Interviewer: The target is a bacterial DUF3224 domain-containing protein.

Target sequence: MEVRGEFEISMKPAEPGDETFGDLILDKKYHGALTAVSRGRMLAFRTETEGSAGYTAMEQVSGTLDGRKGSFVLLHHGLMKAGTPVEWGVTVVPDSGTEELAGLSGEMQIFPVDGRHEYVLRYTIEP

Starting minibinder sequence: MSRRERRRRLARRLKREIRELRRELKRKGFRDREIQKEFFKKQYQLGIAMGFTSSEAIFRYFQI

Predicted starting complex, target first:
Amino acid sequence: MEVRGEFEISMKPAEPGDETFGDLILDKKYHGALTAVSRGRMLAFRTETEGSAGYTAMEQVSGTLDGRKGSFVLLHHGLMKAGTPVEWGVTVVPDSGTEELAGLSGEMQIFPVDGRHEYVLRYTIEP
Amino acid sequence: MSRRERRRRLARRLKREIRELRRELKRKGFRDREIQKEFFKKQYQLGIAMGFTSSEAIFRYFQI
């Protein structure tokens, strides 16, 4: 299955924060095939080289996906070297699906365009 | 041409290129990793051209 939609996101520093890593709380509201809210946490690290950085995040999503109710967890990661992306991905954590989403696996792609956040979610649900 | 005018011209060019790359991604079902890479790279470059800090420009790349 491949589905699409948009989300709104807000970010704020975690308290207590960390001086070594950027440490942000994420809140999202998903619209479309995924109609849900989420909360997550991102850790980020920038090096002294401009445009070189890495991040990871865990995000728990709760709501409905194509009419199936439940929750699941997304793992986010990315690496950039001197302004060039070298690694990125958003993946459903194995066996994180609950209720009607038990057996969910998949990946998400996110496209920031003109201040909007569009997503494409490719998923399967094992019986 | 001033530095500010050169940056504005660059930003307009990058915005056009990003729109073209998004259209290409849509044609290919958003699966082409090389087009994705180029799309995110130009998002970072656009942020720099618009005067964002490197941290802010990296955020435009992040899949968050």

Designer: All structures and binding outcomes here come from computation, and none is measured.

Interviewer: The first candidate changes the binder's F to M at position 62, a loop residue resting against the target's Y55. What happens?

Designer: Predicted binding is essentially unchanged, so the starting design remains the template, the best design so far. Methionine keeps Y55 and also reaches the target's M80. Either hydrophobic side chain seems adequate in this arrangement.

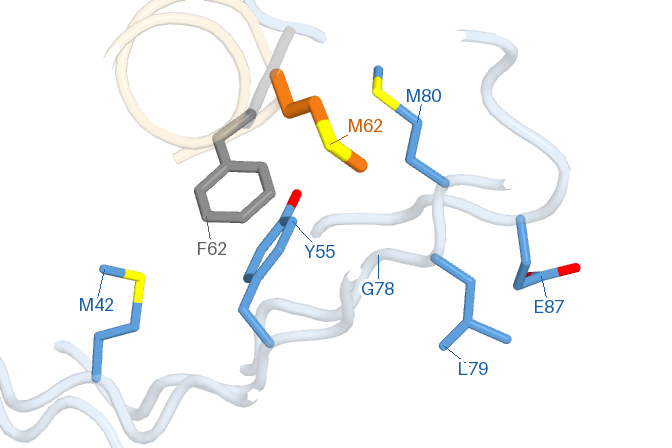
F to M at position 62 near the target's Y55 and M80, with the old side chain gray, the new one orange and target residues blue. Dashes in these pictures mark polar contacts in a single prediction; the description keeps to bonds found in a majority of the models.

Interviewer: What about F to Q at position 59, in helix 3? That ring only grazes the target's M11.

Designer: Predicted affinity holds about level, and the template stays. Glutamine brushes the target's M11 and L24. The ring probably has little contact to lose here.

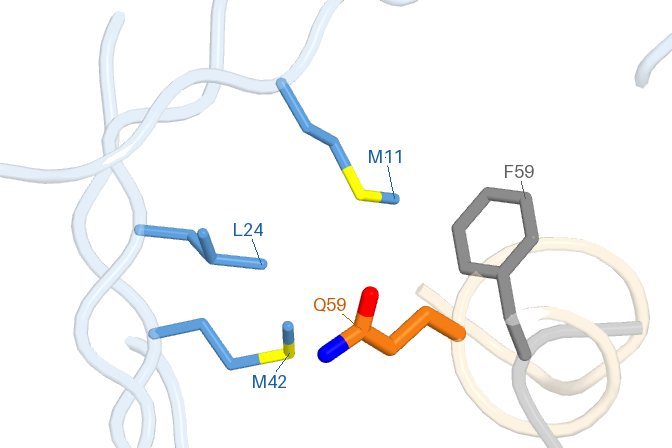
F to Q at position 59, with the target's M11, L24 and M42.

Interviewer: Next come two mutations in helix 2: Q to E at position 36 and F to H at position 40. Q36 hydrogen-bonds to the target's W88 and Q109, while F40 lies against W88 and F111.

Designer: The modelled interaction gets stronger, and this candidate becomes the template. E36 keeps both hydrogen bonds and adds packing against Q109, while H40 makes only glancing contacts. The binder's F59 and F62 now also touch more of the target. Better seating of that end may explain the gain, but neither mutation can be credited alone.

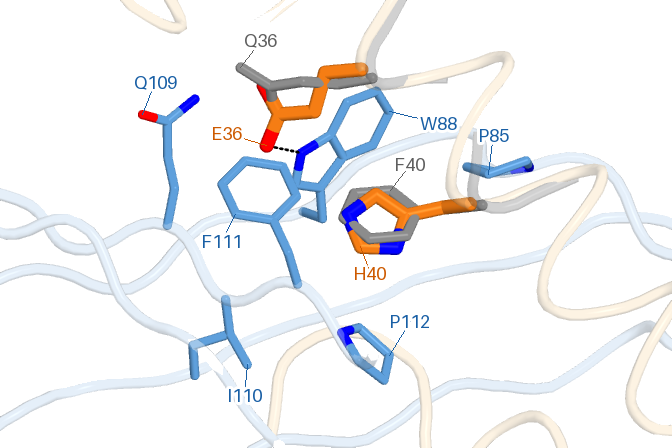
Q to E at position 36 and F to H at position 40, with the target's W88, Q109 and F111.

Interviewer: In helix 3, take S to Q at position 54 with I to T at position 58. S54 touches the target's E50 and hydrogen-bonds to the G51 backbone; I58 covers G51, A53 and M80.

Designer: Predicted affinity decreases. Q54 adds a hydrogen bond to E50, but T58 retains only M80. Lost hydrophobic coverage may outweigh the new bond, though the two effects are entangled.

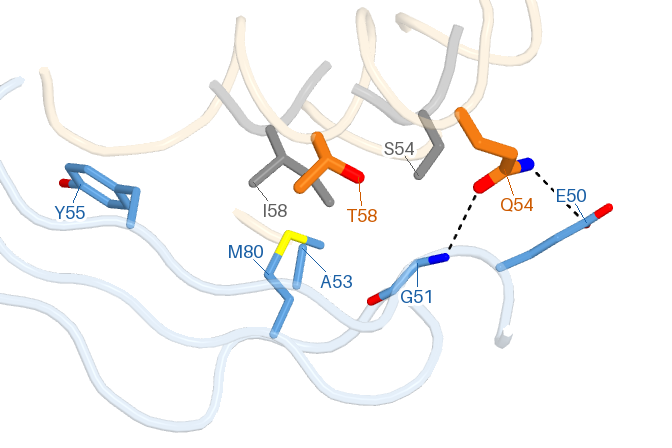
S to Q at position 54 and I to T at position 58, with the target's E50, G51, A53 and M80.

Interviewer: And S to D at position 54 alone, beside the same E50 and G51?

Designer: This reduces predicted binding. Aspartate keeps those contacts and forms a salt bridge with the target's R46, but the binder's I58 loses the target's M80. A negative charge beside the acidic E50 may also offset the bridge.

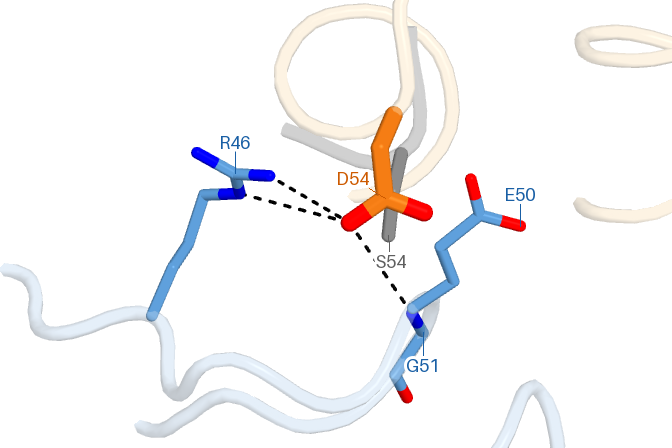
S to D at position 54, with the target's R46, E50 and G51.

Interviewer: In helix 2, the binder's K37 lies along the target's P85 and W88. How does K to Q at position 37 fare?

Designer: The modelled interaction weakens. Glutamine keeps W88 but trades packing on P85 for a hydrogen bond to its backbone. Lysine's long, flexible carbon chain may fit this surface better.

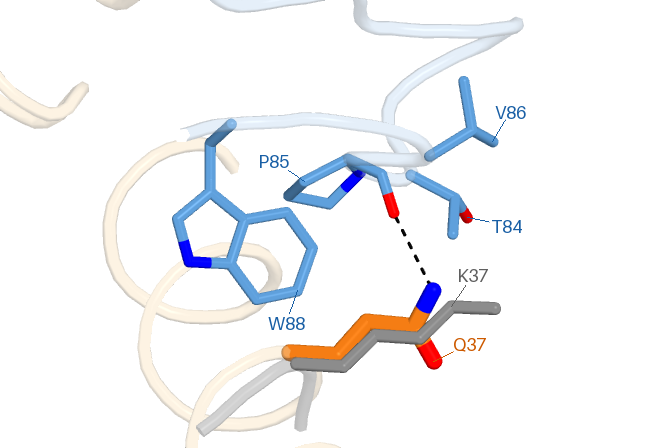
K to Q at position 37, with the target's P85 and W88.

Interviewer: The template's F59 now spreads across the target's M42, A44, R46, A53 and Y55. What does F to L at position 59 do?

Designer: Predicted affinity drops. Leucine contacts just L24 and M42 on the target. It is still hydrophobic, but apparently cannot span the patch as a broad, flat ring does.

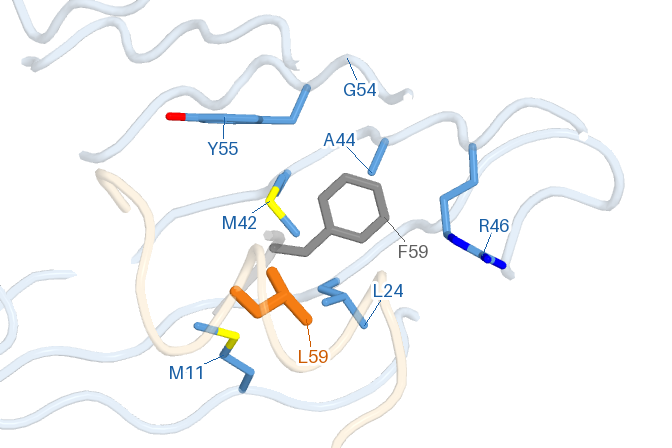
F to L at position 59, with the target's L24, M42, A44, R46 and Y55.

Interviewer: Consider K to Y at position 26, in helix 1, with R to H at position 60, in helix 3. K26 sits near the target's like-charged R4, and R60 leans on M11.

Designer: Together they reduce predicted binding. Y26 rests on R4, removing the charge conflict, while H60 leaves M11 and just skims the target's P112. Loosened packing along helix 3 could be the cost, but neither mutation is isolated.

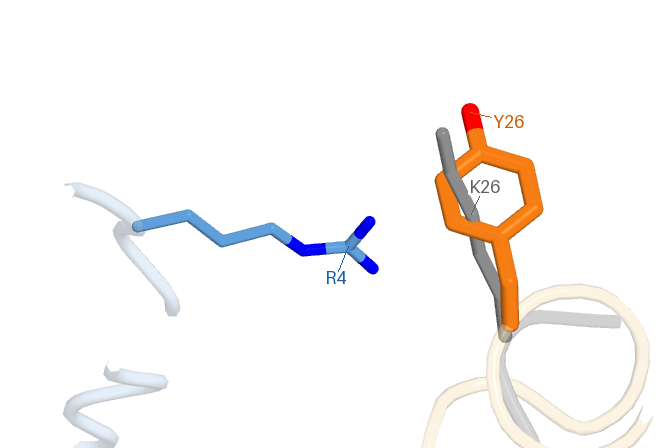
K to Y at position 26, with the target's R4.

Interviewer: F to M at position 62 comes up again. In this template the ring contacts the target's Y55, G78, M80, P85 and W88.

Designer: This time the modelled interaction gets weaker. Methionine keeps Y55 but turns toward the target's M11 and M42, leaving the rest. A mutation tolerated earlier seems costly once the ring is more fully engaged.

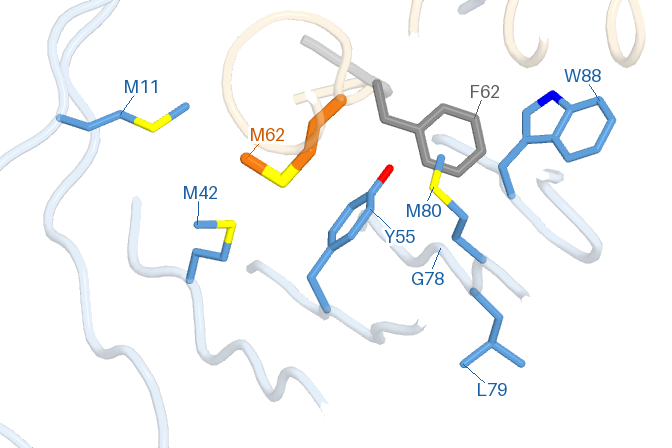
F to M at position 62, with the target's M42, Y55, M80 and W88.

Interviewer: What of G to S at position 29? This loop glycine hydrogen-bonds through its backbone to the target's R122.

Designer: Predicted affinity decreases. The bond survives, and the local contacts offer no explanation. The loop may prefer glycine's backbone freedom.

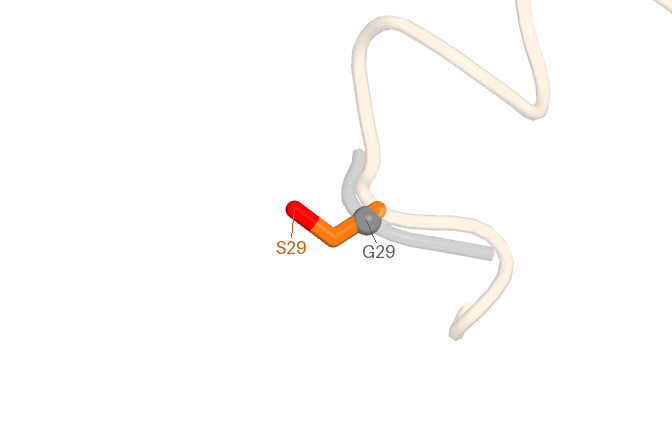
G to S at position 29, with no target residue close enough to be drawn.

Interviewer: Then I to A at position 58, where isoleucine covers the target's G51, A53 and M80?

Designer: Predicted binding is greatly reduced. Alanine scarcely reaches A53 and M80, and the binder's R60 and Y61 lose contacts too. Isoleucine's bulk probably helps seat the whole helix.

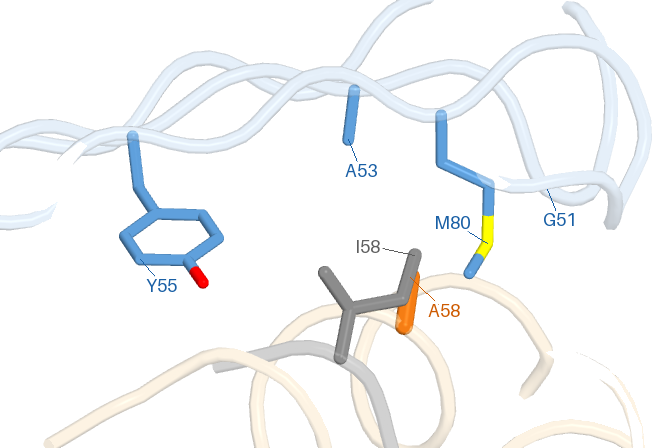
I to A at position 58, with the target's G51, A53 and M80.

Interviewer: Another candidate pairs E to D at position 36 with I to L at position 58. E36 bonds to the target's W88 and Q109, and I58 covers that same patch.

Designer: The modelled interaction becomes much weaker. The shorter D36 still bonds to Q109 but loses the bond to W88, and L58 leaves the patch for the target's R46. Both mutations preserve chemistry, which suggests that reach or shape matters, though their shares are unknown.

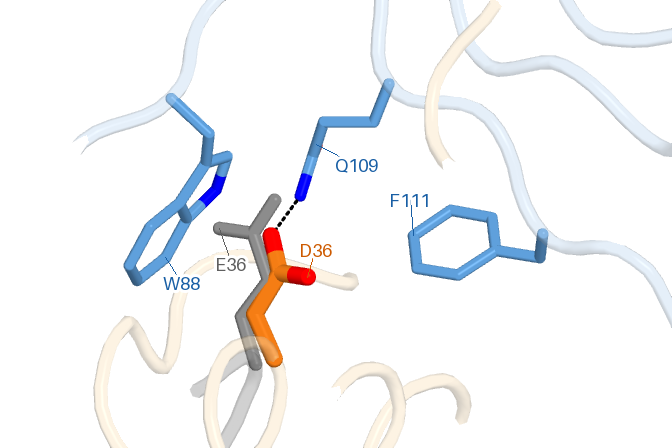
E to D at position 36, with the target's W88, Q109 and F111.

Interviewer: How about Y to H at position 61? This helix 3 tyrosine sits against the target's P112 and H117.

Designer: Predicted affinity falls. Histidine loses H117 and only brushes P112, so the smaller ring seems unable to reach both.

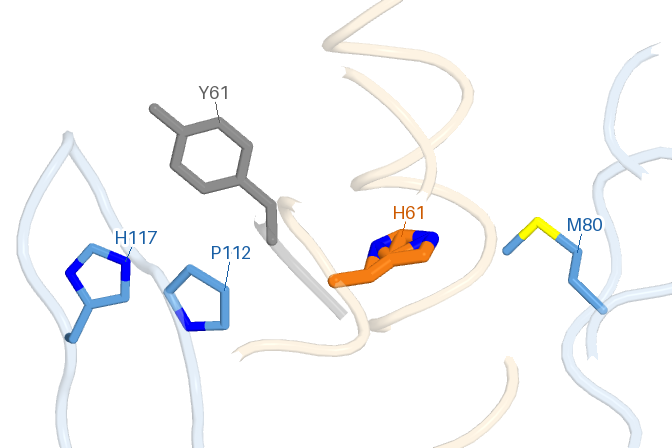
Y to H at position 61, with the target's P112 and H117.

Interviewer: And I to E at position 58, putting a charge where isoleucine meets the target's G51, A53 and M80?

Designer: Predicted binding is reduced. Glutamate keeps M80 and forms a salt bridge with the target's R46, but gives up G51 and A53, and the binder's F59 loses much of its packing. The bridge apparently cannot replace a close hydrophobic fit.

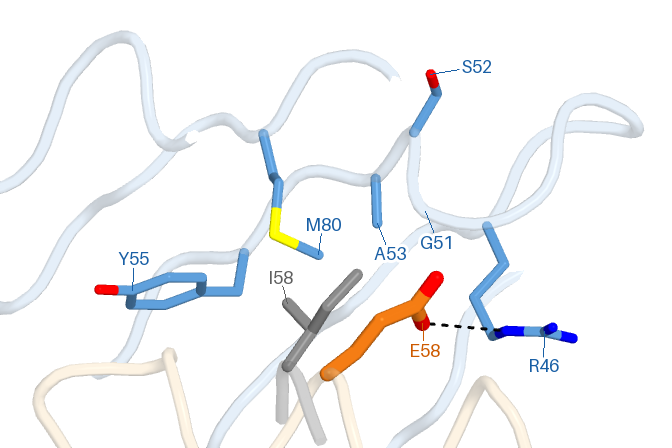
I to E at position 58, with the target's R46, G51, A53 and M80.

Interviewer: Helix 2 next takes R to F at position 33 and K to E at position 41. R33 lies on the target's W88 and hydrogen-bonds to its backbone; K41 lightly touches G83, T84 and P85.

Designer: The pair weakens the modelled interaction. E41 bonds to T84 and packs against P85. F33 stays on W88, but its side chain cannot donate a hydrogen bond. That loss may matter, although either mutation could be responsible.

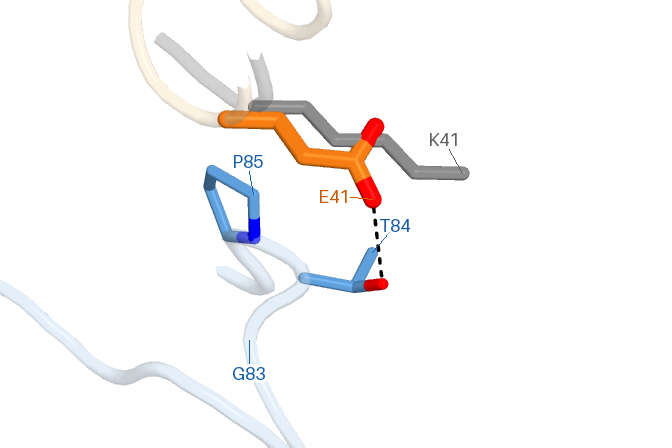
K to E at position 41, with the target's G83, T84 and P85.

Interviewer: What follows from F to S at position 59, where the ring spans the target's M42, A44, R46, A53 and Y55?

Designer: Predicted affinity decreases sharply. Serine makes no lasting contact with the target. Alongside leucine, this suggests that the patch needs broad coverage in this template. Glutamine was tolerated in the starting design, where the ring was hardly engaged.

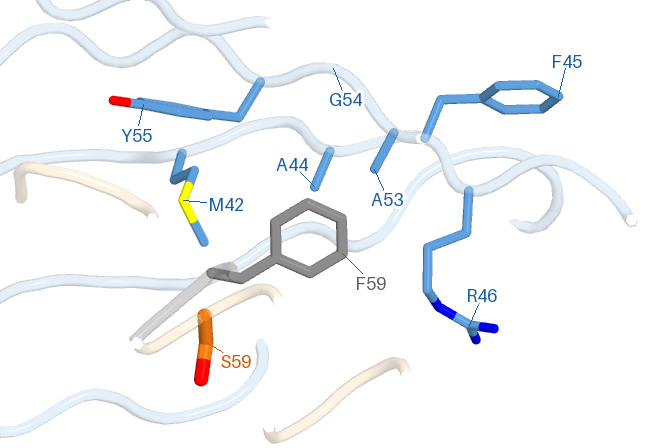
F to S at position 59, with the target's M42, A44, R46, A53 and Y55.

Interviewer: Now K to F at position 37 with F to H at position 39, both in helix 2. K37 rests on the target's P85 and W88, and F39 on F111, P112 and V113.

Designer: Predicted binding is far weaker. F37 touches everything from P85 to W88, and H39 loses V113 while bonding to the P112 backbone. The binder shifts on the target, and its L25, G29 and F30 lose contacts. The local gains probably come at the expense of overall fit, through either mutation or both.

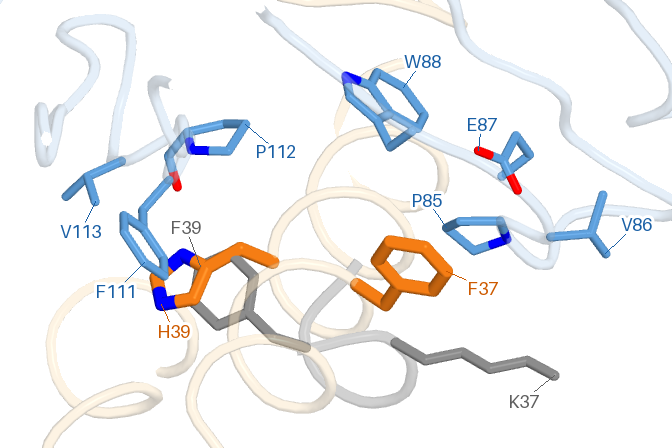
K to F at position 37 and F to H at position 39, with the target's P85, W88, F111, P112 and V113.

Interviewer: In helix 1, the binder's R22 forms a salt bridge with the target's E118. What about R to F at position 22?

Designer: Predicted affinity increases, and this becomes the template. F22 packs against the target's F111, V113 and E118, and the binder's R19 gains contact with the target's D114. Covering that largely hydrophobic patch seems worth more than the salt bridge.

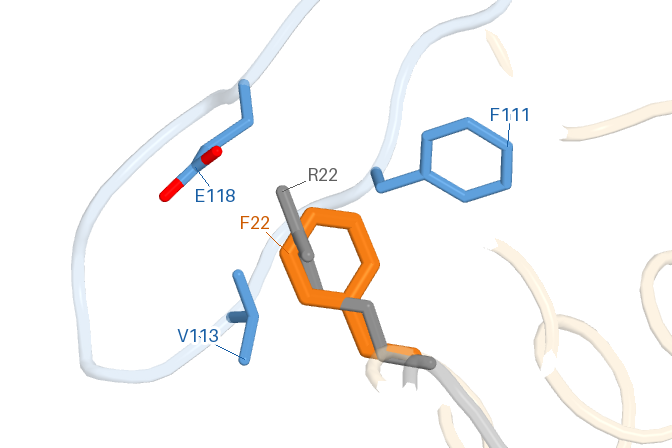
R to F at position 22, with the target's F111, V113 and E118.

Interviewer: Which design is best overall?

Designer: That one, which carries R to F at position 22, Q to E at position 36 and F to H at position 40. Its predicted binding is greatly improved over the start, and the interface is modelled with confidence.

Final sequence: MSRRERRRRLARRLKREIRELFRELKRKGFRDREIEKEFHKKQYQLGIAMGFTSSEAIFRYFQI

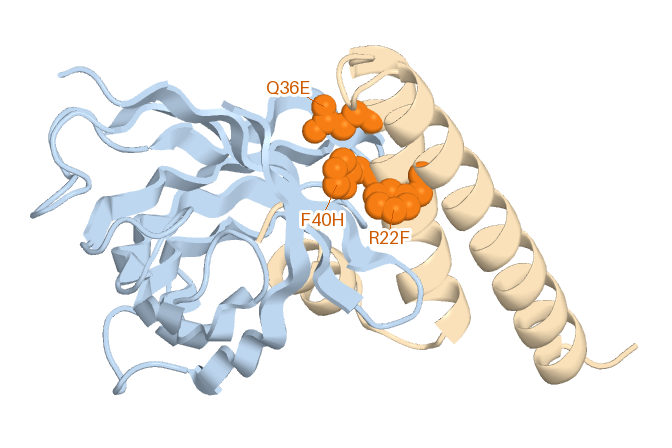
The final complex, with the target pale blue, the binder pale orange and side chains that differ from the start as orange spheres.

Interviewer: So what does this target want from a binder?

Designer: The predictions favor broad hydrophobic coverage of its strands. On one side, the binder's F22, L25, F30 and F39 gather around the target's F111, with an aromatic ring preferred to arginine at 22. On the other, they favor isoleucine at binder position 58 over the target's G51 and M80, and large rings at 59, 61 and 62, covering the target's M42 and Y55, P112 and H117, and M80 and W88 respectively.

Between these, the best design uses glutamate at 36, long enough to bond to the target's W88 and Q109, paired with histidine at 40. The predictions also favor keeping the binder's long R33 and K37 against the target's W88, glycine at 29 and serine at 54. They argue against shrinking well-seated side chains, adding negative charge at 54 or 58 to reach the target's R46, and trading close packing for an extra polar bond.